# Designing a minibinder against an AAA family ATPase

The target is an AAA family ATPase from an uncultured Rikenella species, possibly a single domain of it: MIHRTLEDKLRQLATKYPFVTITGPRQSGKSTLAEMTFPDYHRVSLEDLDNRAFAAEDPRGFIATYPARTIIDEVQRVPSLLSYLQTHADRERQTGMYILTGSQNTELMEAVDQS

The starting design is a 73-residue minibinder: QKYEFYLVPNPNEKDEDGNPIYLALVRKGNKITPLQIAASGSPSFVVLPLVPASKYSQEELEKLIKEAEKAAQ

This is the structural model for those sequences.
């Protein structure tokens, strides 16, 4: 695609909000979209068991490692992290702190496939 | 196979202020899949649900992409 309209919208949202979340089924290109749009951001995936354990067992340490400008893939793997991220964002009052991806609503995607 | 990403206006819905609601779509090969985009801030952080898949067929999603591409010309 030559025109980057969706990426431009994501960048615009990231100038206004601390969180931008991309939700869709597995292998729908969520991570690719985030990485293409925010190539300077740190990337950490919670599909990785070491990252997942770190985020779950030491969320404050995780946030200290990734305090801003970070893409967190599959954030639903560690739901408790979301509250820590929100508290951190409330204190920092910055925009574009995190790009989150999540795989939710599998039933929505199955119905699209069947039509 | 290469991902193609689209932002298309939803012809059937507008927000509370009368602005268009947009759909984020990804195409890979023959399959077009909706993505949900949400932005959130203090004091709330929300992972919003996707638009129900039963609302759009593959043919309807393809039509929305073509109309958006035509309008961009």
């Amino acid at each position: 695609m030559i025109h980057r309209t969706l990426e431009d919208k994501l960048r615009q949202l990231a100038t206004k909000y601390p969180f931008v979340t991309i939700t869709g089924p597995r292998q729908s290109g969520k991570s690719t979209l985030a990485e293409m749009t925010f190539p300077d951001y740190h990337r950490v995936s919670l599909e990785d068991l070491d990252n997942r354990a770190f985020a779950a067992e030491d969320p404050r340490g995780f946030i200290a490692t990734y305090p801003a400008r970070t893409i967190i893939d599959e954030v639903q793997r560690v739901p408790s992290l979301l509250s820590y991220l929100q508290t951190h964002a409330d204190r920092e009052r910055q925009t574009g702190m995190y790009i989150l991806t999540g795989s939710q609503n599998t039933e929505l995607m199955e119905a699209v496939d069947q039509s | 196979q290469k991902y193609e990403f689209y932002l298309v206006p939803n012809p059937n819905e507008k927000d509370e202020d009368g602005n268009p609601i947009y759909l984020a779509l990804v195409r890979k090969g023959n399959k077009i899949t909706p993505l949900q985009i949400a932005a959130s801030g203090s004091p709330s952080f929300v992972v919003l649900p996707l638009v129900p898949a039963s609302k759009y067929s593959q043919e309807e999603l393809e039509k929305l992409i073509k109309e958006a591409e035509k309008a961009a010309q």

The binder's third strand pairs with a target strand, forming backbone hydrogen bonds from Gln36, Ala38 and Ser40 to target Thr23, Thr21 and Phe19. Other binder side chains meet the target helices bearing Leu6, Leu13 and Leu33, the target loop from Pro25 to Gly29, and a patch around target Leu82.

All structures and binding outcomes here are computed predictions, not measurements. Each step mutates the current lead, the best design so far. Target residues are always marked as such, and all others belong to the binder.

## The strands and their flanking loops

What happens when Tyr3Leu, Ile37Arg and Ala53Phe are combined? Tyr3 hydrogen-bonds to the backbone of target Gln27 and rests on target Ser28, Gly29 and Thr32. Ile37 sits against target Leu10 and Ile22, while Ala53 grazes target Met109.

Predicted binding is much weaker, and the starting design remains the lead. The variant has no reliable placement on the target. A charged arginine among hydrophobic residues is a plausible cause, but the mutations' effects cannot be separated.

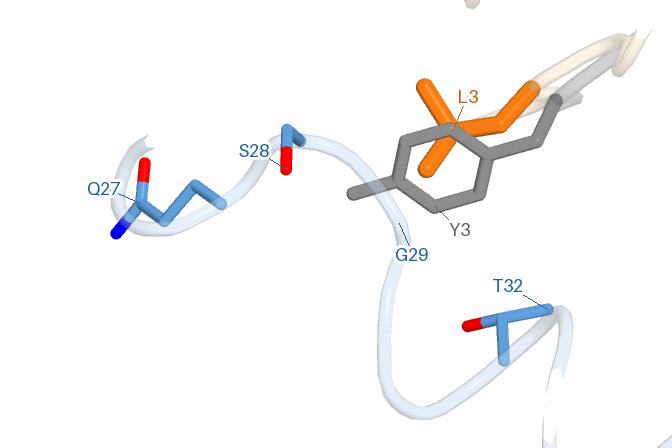
Tyr3Leu is overlaid on the earlier pose near target Gln27, Ser28, Gly29 and Thr32, with the old side chain gray, the new one orange and target residues blue. Dashes in these pictures mark polar contacts in a single prediction; the text goes by what most predictions agree on, which may be fewer bonds.

What does Tyr6Trp do in the first strand, where the tyrosine only brushes target Leu6?

It is predicted to weaken binding and is dropped. Tryptophan reaches target His3, but Tyr3 loses its hydrogen bond to target Gln27 and its contact with target Ser28, and Phe5 leaves target Gly29. The larger ring may unsettle its neighbors.

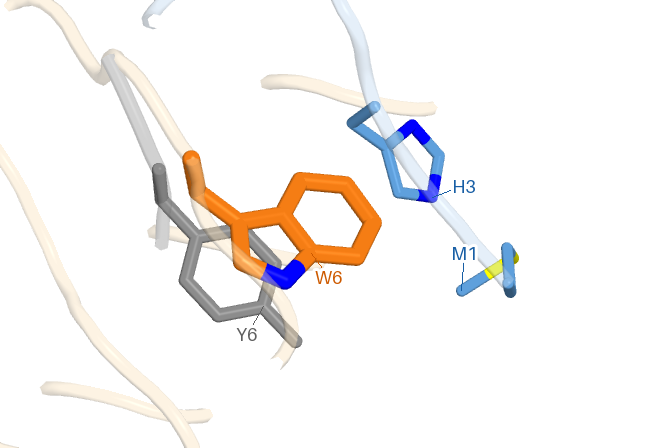
Tyr6Trp is shown with target Met1 and His3.

How do Ala24Lys, Leu25Phe and Leu35Phe fare together? In the second strand, Ala24 lies against target Leu6, which Leu25 just reaches. Leu35, in the third, lightly touches target Ile22, Thr23, Gly24, Ser28, Lys30 and Leu33.

By the model, this variant is far less likely to bind, so the lead stands. Its position is too uncertain to assign contacts. All three side chains grow, so crowding is possible, though none can be singled out.

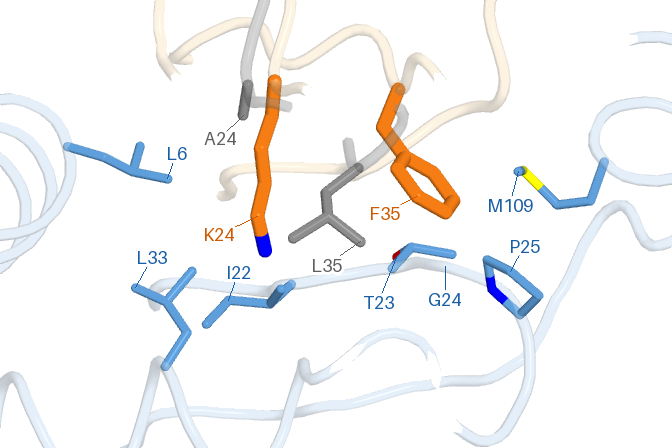
Leu35Phe and Ala24Lys are overlaid on the earlier pose near target Leu6, Ile22, Gly24 and Leu33.

What follows from Tyr6Phe, Gln36Met and Phe45Leu? Tyr6 skims target Leu6, Gln36 pairs with the backbone of target Thr23, and Phe45 reaches from a loop to target Leu82 and Leu100.

Predicted binding is about the same, and the mutations are not kept. Phe6 still skims target Leu6, Met36 retains the pairing and adds contact with target Met109, and Leu45 meets target Gln76 and Leu82. The replacements seem to preserve the old roles.

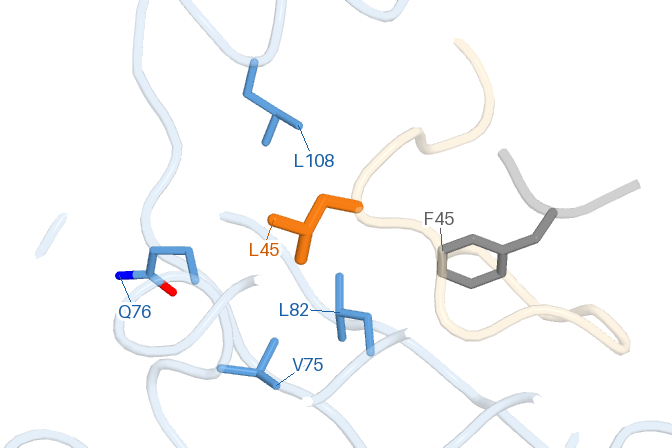
Phe45Leu is shown near target Val75, Gln76, Leu82 and Leu108, with the old binder overlaid on the new pose.

What about Ala39Trp, Phe45His and Pro52Gln? Ala39 faces target Leu13 and Tyr17, Phe45 rests on target Leu82 and Leu100, and loop residue Pro52 has no stable target contact.

The predicted effect is negative, and the set is discarded. Trp39 keeps alanine's partners, neither His45 nor Gln52 holds a contact, and Tyr3 loses its hydrogen bond to target Gln27. Polar histidine may suit the leucine patch poorly, although tryptophan's bulk could also contribute.

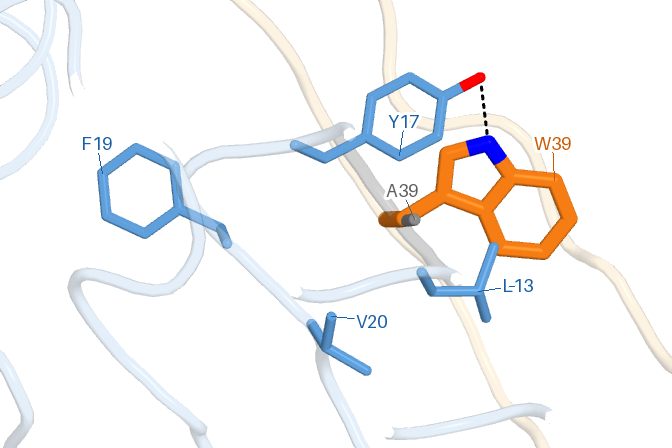
Ala39Trp is shown with target Leu13, Tyr17, Phe19 and Val20.

How does Phe45Met fare alone, replacing the ring that contacts target Leu82 and Leu100?

Predicted binding changes little, so phenylalanine stays. Methionine settles against target Thr21, Val75 and Gly102, while Phe5 loses contact with target Gly29. A flexible hydrophobic side chain can apparently find comparable packing nearby.

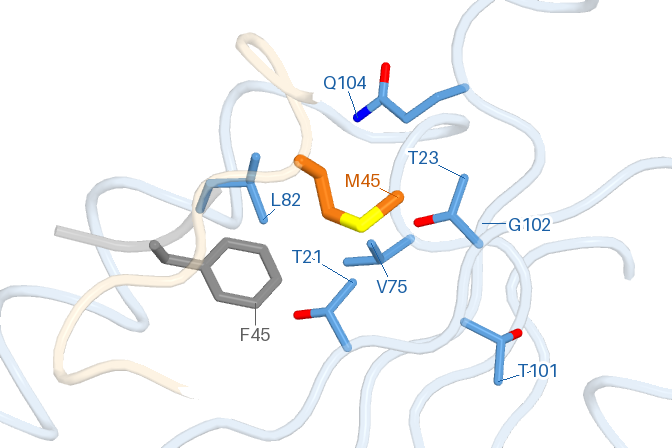
Phe45Met is shown near target Thr21, Val75, Leu82 and Gly102, with the old binder overlaid on the new pose.

## The pairing strand and its surroundings

What does Thr33Ile change in the third strand, where threonine leans on target Pro25?

The predicted effect is neutral, and the lead is unchanged. Isoleucine touches target Pro25 and Ser28, and Lys28 gains a hydrogen bond to the backbone of target Gln27. Added contacts do not necessarily improve a prediction.

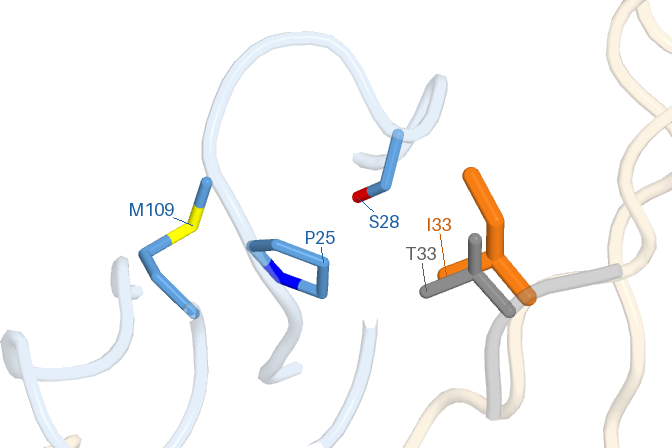
Thr33Ile is shown with target Pro25, Ser28 and Met109.

Ala38 pairs with the backbone of target Thr21, so what happens when Ala38Gly removes its methyl group?

The variant is expected to bind about as well and is not adopted. Glycine keeps the pairing and adds a hydrogen bond from its backbone to target Thr21, while Phe45 slips off target Leu82. The main chain seems to do the work here.

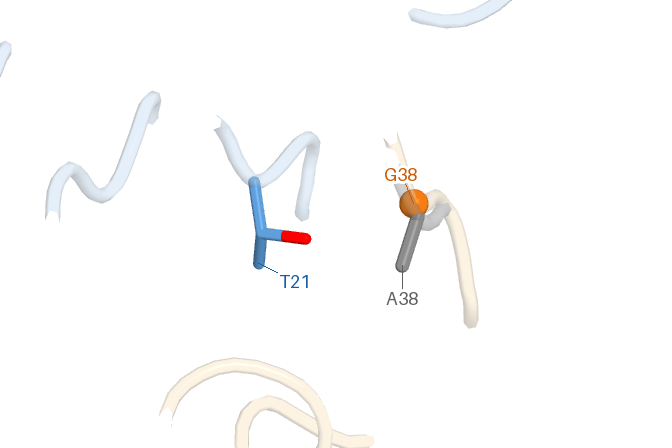
Ala38Gly is shown with target Thr21.

What is the effect of Val51Pro, at a loop position with no lasting target contact?

Predicted binding holds roughly level, and valine stays. Proline also makes no lasting contact, though the binder shifts and Phe45 leaves target Leu82. The loop appears to tolerate the added constraint.

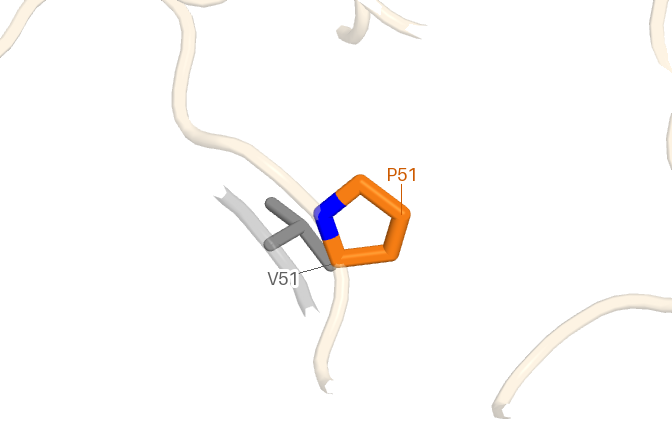
Val51Pro is shown with the old binder overlaid on the new pose and no target residue close enough to draw.

How does Ser40Tyr affect a position where serine pairs with the backbone of target Phe19?

It is predicted to strengthen binding, and this variant becomes the current lead. Tyrosine preserves the pairing and lays its ring against target Phe19, Thr21 and Val112. The binder shifts and Phe45 loses target Leu82, but covering surface beyond serine's reach probably outweighs that loss.

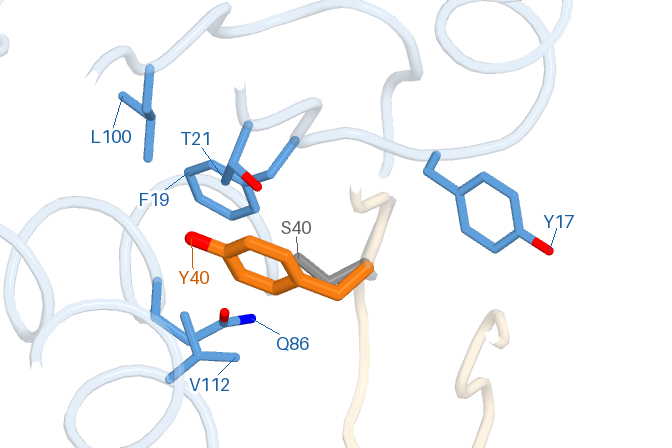
Ser40Tyr is shown among target residues including Phe19, Thr21, Gln86 and Val112.

What does Leu35Asn do, given leucine's glancing contacts with target Ile22, Thr23, Gly24, Ser28, Lys30 and Leu33?

The variant is expected to be a much weaker binder and is set aside. The model cannot place it with confidence. Together with the earlier set containing Leu35Phe, this suggests that leucine's shape and hydrophobicity matter, either for the interface or for the binder's own fold.

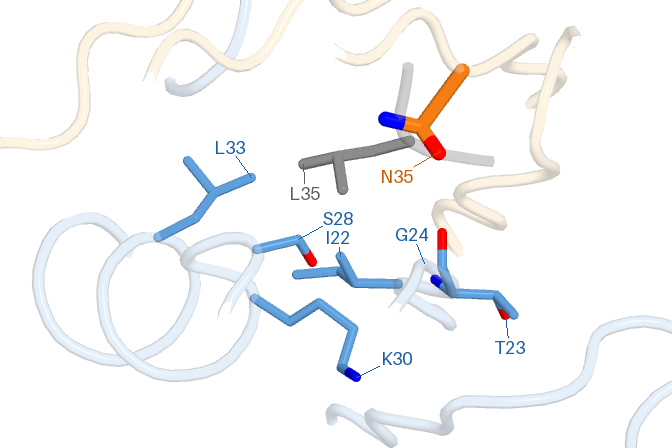
Leu35Asn is overlaid on the earlier pose near target Ile22, Thr23, Gly24, Ser28, Lys30 and Leu33.

## The loops and neighboring strand positions

What happens with Tyr3Glu? The tyrosine hydrogen-bonds to the backbone of target Gln27 and covers target Ser28, Gly29 and Thr32.

Predicted binding is weaker, so tyrosine is retained. Glutamate still touches target Gly29 and Thr32 but loses the hydrogen bond and target Ser28. A flat ring tipped with a hydroxyl likely fits this loop better than a flexible, charged side chain.

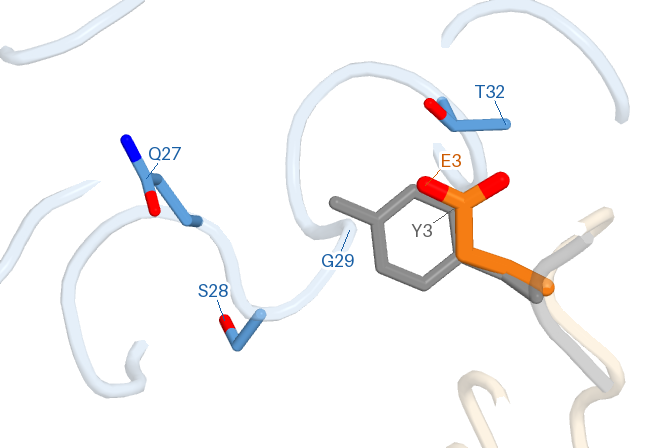
Tyr3Glu is shown with target Gln27, Ser28, Gly29 and Thr32.

What comes of Val46Pro, where the loop valine has no persistent target contact?

The predicted effect is positive, and Pro46 joins Tyr40 in the current lead. Proline makes no persistent contact either. However, Tyr40 trades target Thr21 and Val112 for target Pro18 and Gln86 and a hydrogen bond to target Asp90, while Ala39 leaves target Leu13. Proline may act indirectly by restricting the loop's shape.

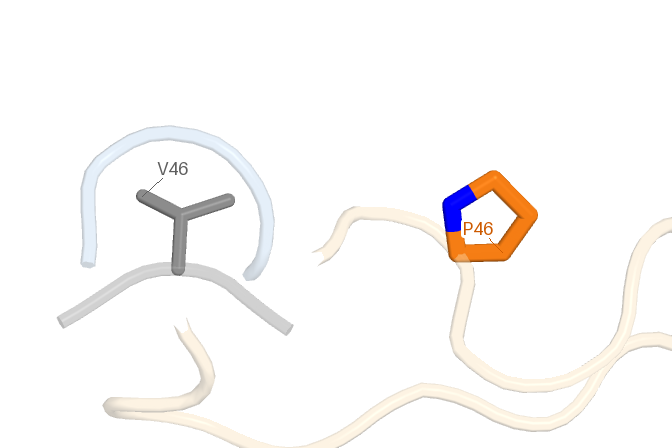
Val46Pro is shown with the old binder overlaid on the new pose and no target residue within drawing range.

How does the design respond to Phe45Gly, now that the ring lies against target Asp113?

The mutation is predicted to weaken binding greatly and is rejected. Glycine holds no target contact. Ala38 gains a hydrogen bond to target Thr21 and Ala39 regains target Leu13, but packing is lost between Tyr40 and target Asp90, Val47 and target Leu13, and Leu50 and target Gln104. Since leucine and methionine are tolerated in earlier steps, hydrophobic bulk here probably helps organize the loop.

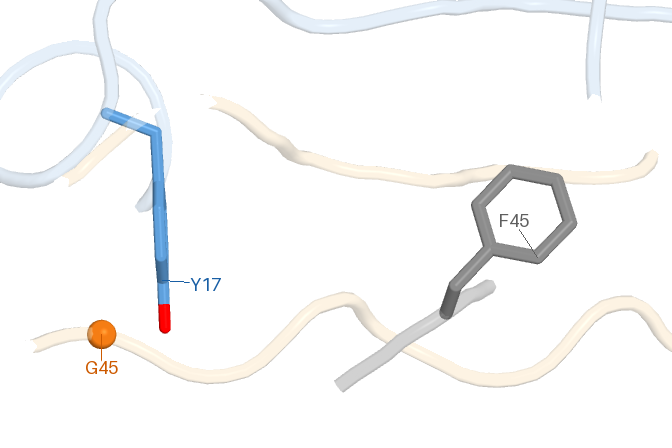
Phe45Gly is shown with target Tyr17, with the old binder overlaid on the new pose.

What do Tyr6His, Ala38Lys and Glu69Tyr do together? In the current lead, Tyr6 and the helix residue Glu69 both contact target Ile2, and Ala38 pairs with target Thr21.

Predicted binding is far weaker, and none is carried forward. His6 only grazes target Leu6, Tyr69 has no stable partner on the target, and Lys38 keeps the backbone pairing. As the binder shifts, Ala39 regains target Leu13, and Tyr40 returns to target Thr21 at the expense of target Pro18, Gln86 and Asp90. The lost packing or lysine's size and charge could be responsible.

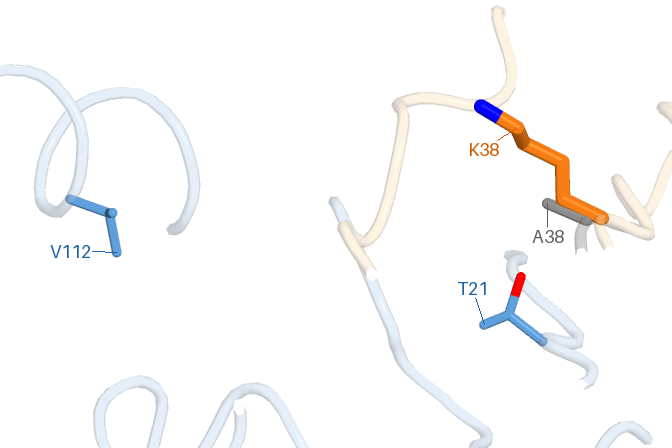
Ala38Lys is shown with target Thr21 and Val112.

What results from Gln36Val, Pro43Gly and Leu50Asp? Gln36 pairs with target Thr23, while in the loop Pro43 brushes target Tyr17 and Leu50 rests on target Gln104.

This variant is expected to be a stronger binder and becomes the current lead. Val36 keeps the pairing, Gly43 lightly touches target Gln86 and Asp90, and Asp50 just reaches target Gln104. The binder shifts, bringing Pro20 onto target Leu13 and Tyr17 and Tyr22 onto target Lys9. Meanwhile, Phe5 leaves target Thr32, and Tyr40 leaves target Pro18 and Gln86. Valine's preference for strands and glycine's flexibility may help the binder reseat, but no single mutation can take the credit.

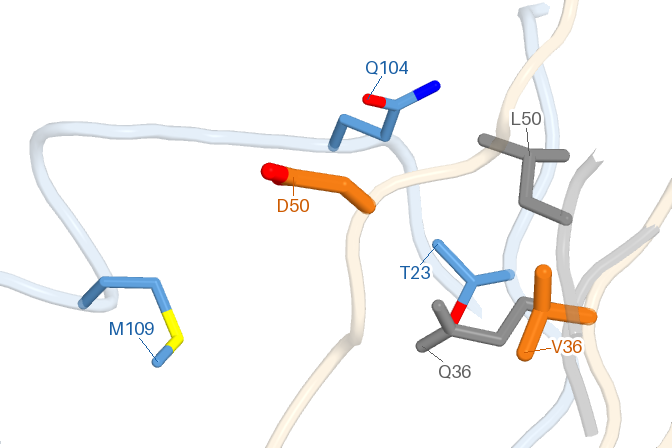
Gln36Val and Leu50Asp are shown with target Thr23, Gln104 and Met109.

## The whole interface

The best design carries Gln36Val, Ser40Tyr, Pro43Gly, Val46Pro and Leu50Asp. Its predicted binding is much stronger than that of the starting design, and its interface is modelled with confidence.

Its sequence is: QKYEFYLVPNPNEKDEDGNPIYLALVRKGNKITPLVIAAYGSGSFPVLPDVPASKYSQEELEKLIKEAEKAAQ

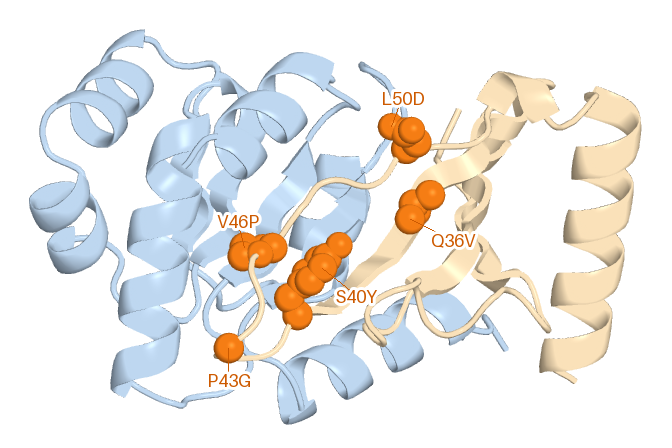
The final complex is shown with the target pale blue, the binder pale orange and side chains that differ from the start as orange spheres.

The predictions favor a binder built around backbone pairing from positions 36, 38 and 40 to target Thr23, Thr21 and Phe19. Position 36 accepts varied side chains, small residues suit 38, and tyrosine at 40 adds packing. Leucine is favored at 35 despite its light contacts. Nonpolar Ile37 meets target Leu10 and Ile22, and Ala39 meets target Leu13 and Tyr17.

Around that strand, the model prefers tyrosine at 3, while Phe5, Leu7, Pro20, Tyr22 and Ala24 cover the target's helices. In the loop, it favors a sizable hydrophobic residue at 45 and proline at 46. In the best design, Phe45 meets target Leu82, Ser83 and Gln86, Pro46 meets target Phe19, Gln86 and Leu100, and Leu48 covers the patch around target Thr21 and Val75.

The predictions argue against glutamate at 3, tryptophan at 6, asparagine at 35 and glycine at 45. Long, positively charged side chains at 24, 37 and 38 also look unfavorable, though each appears only alongside other mutations.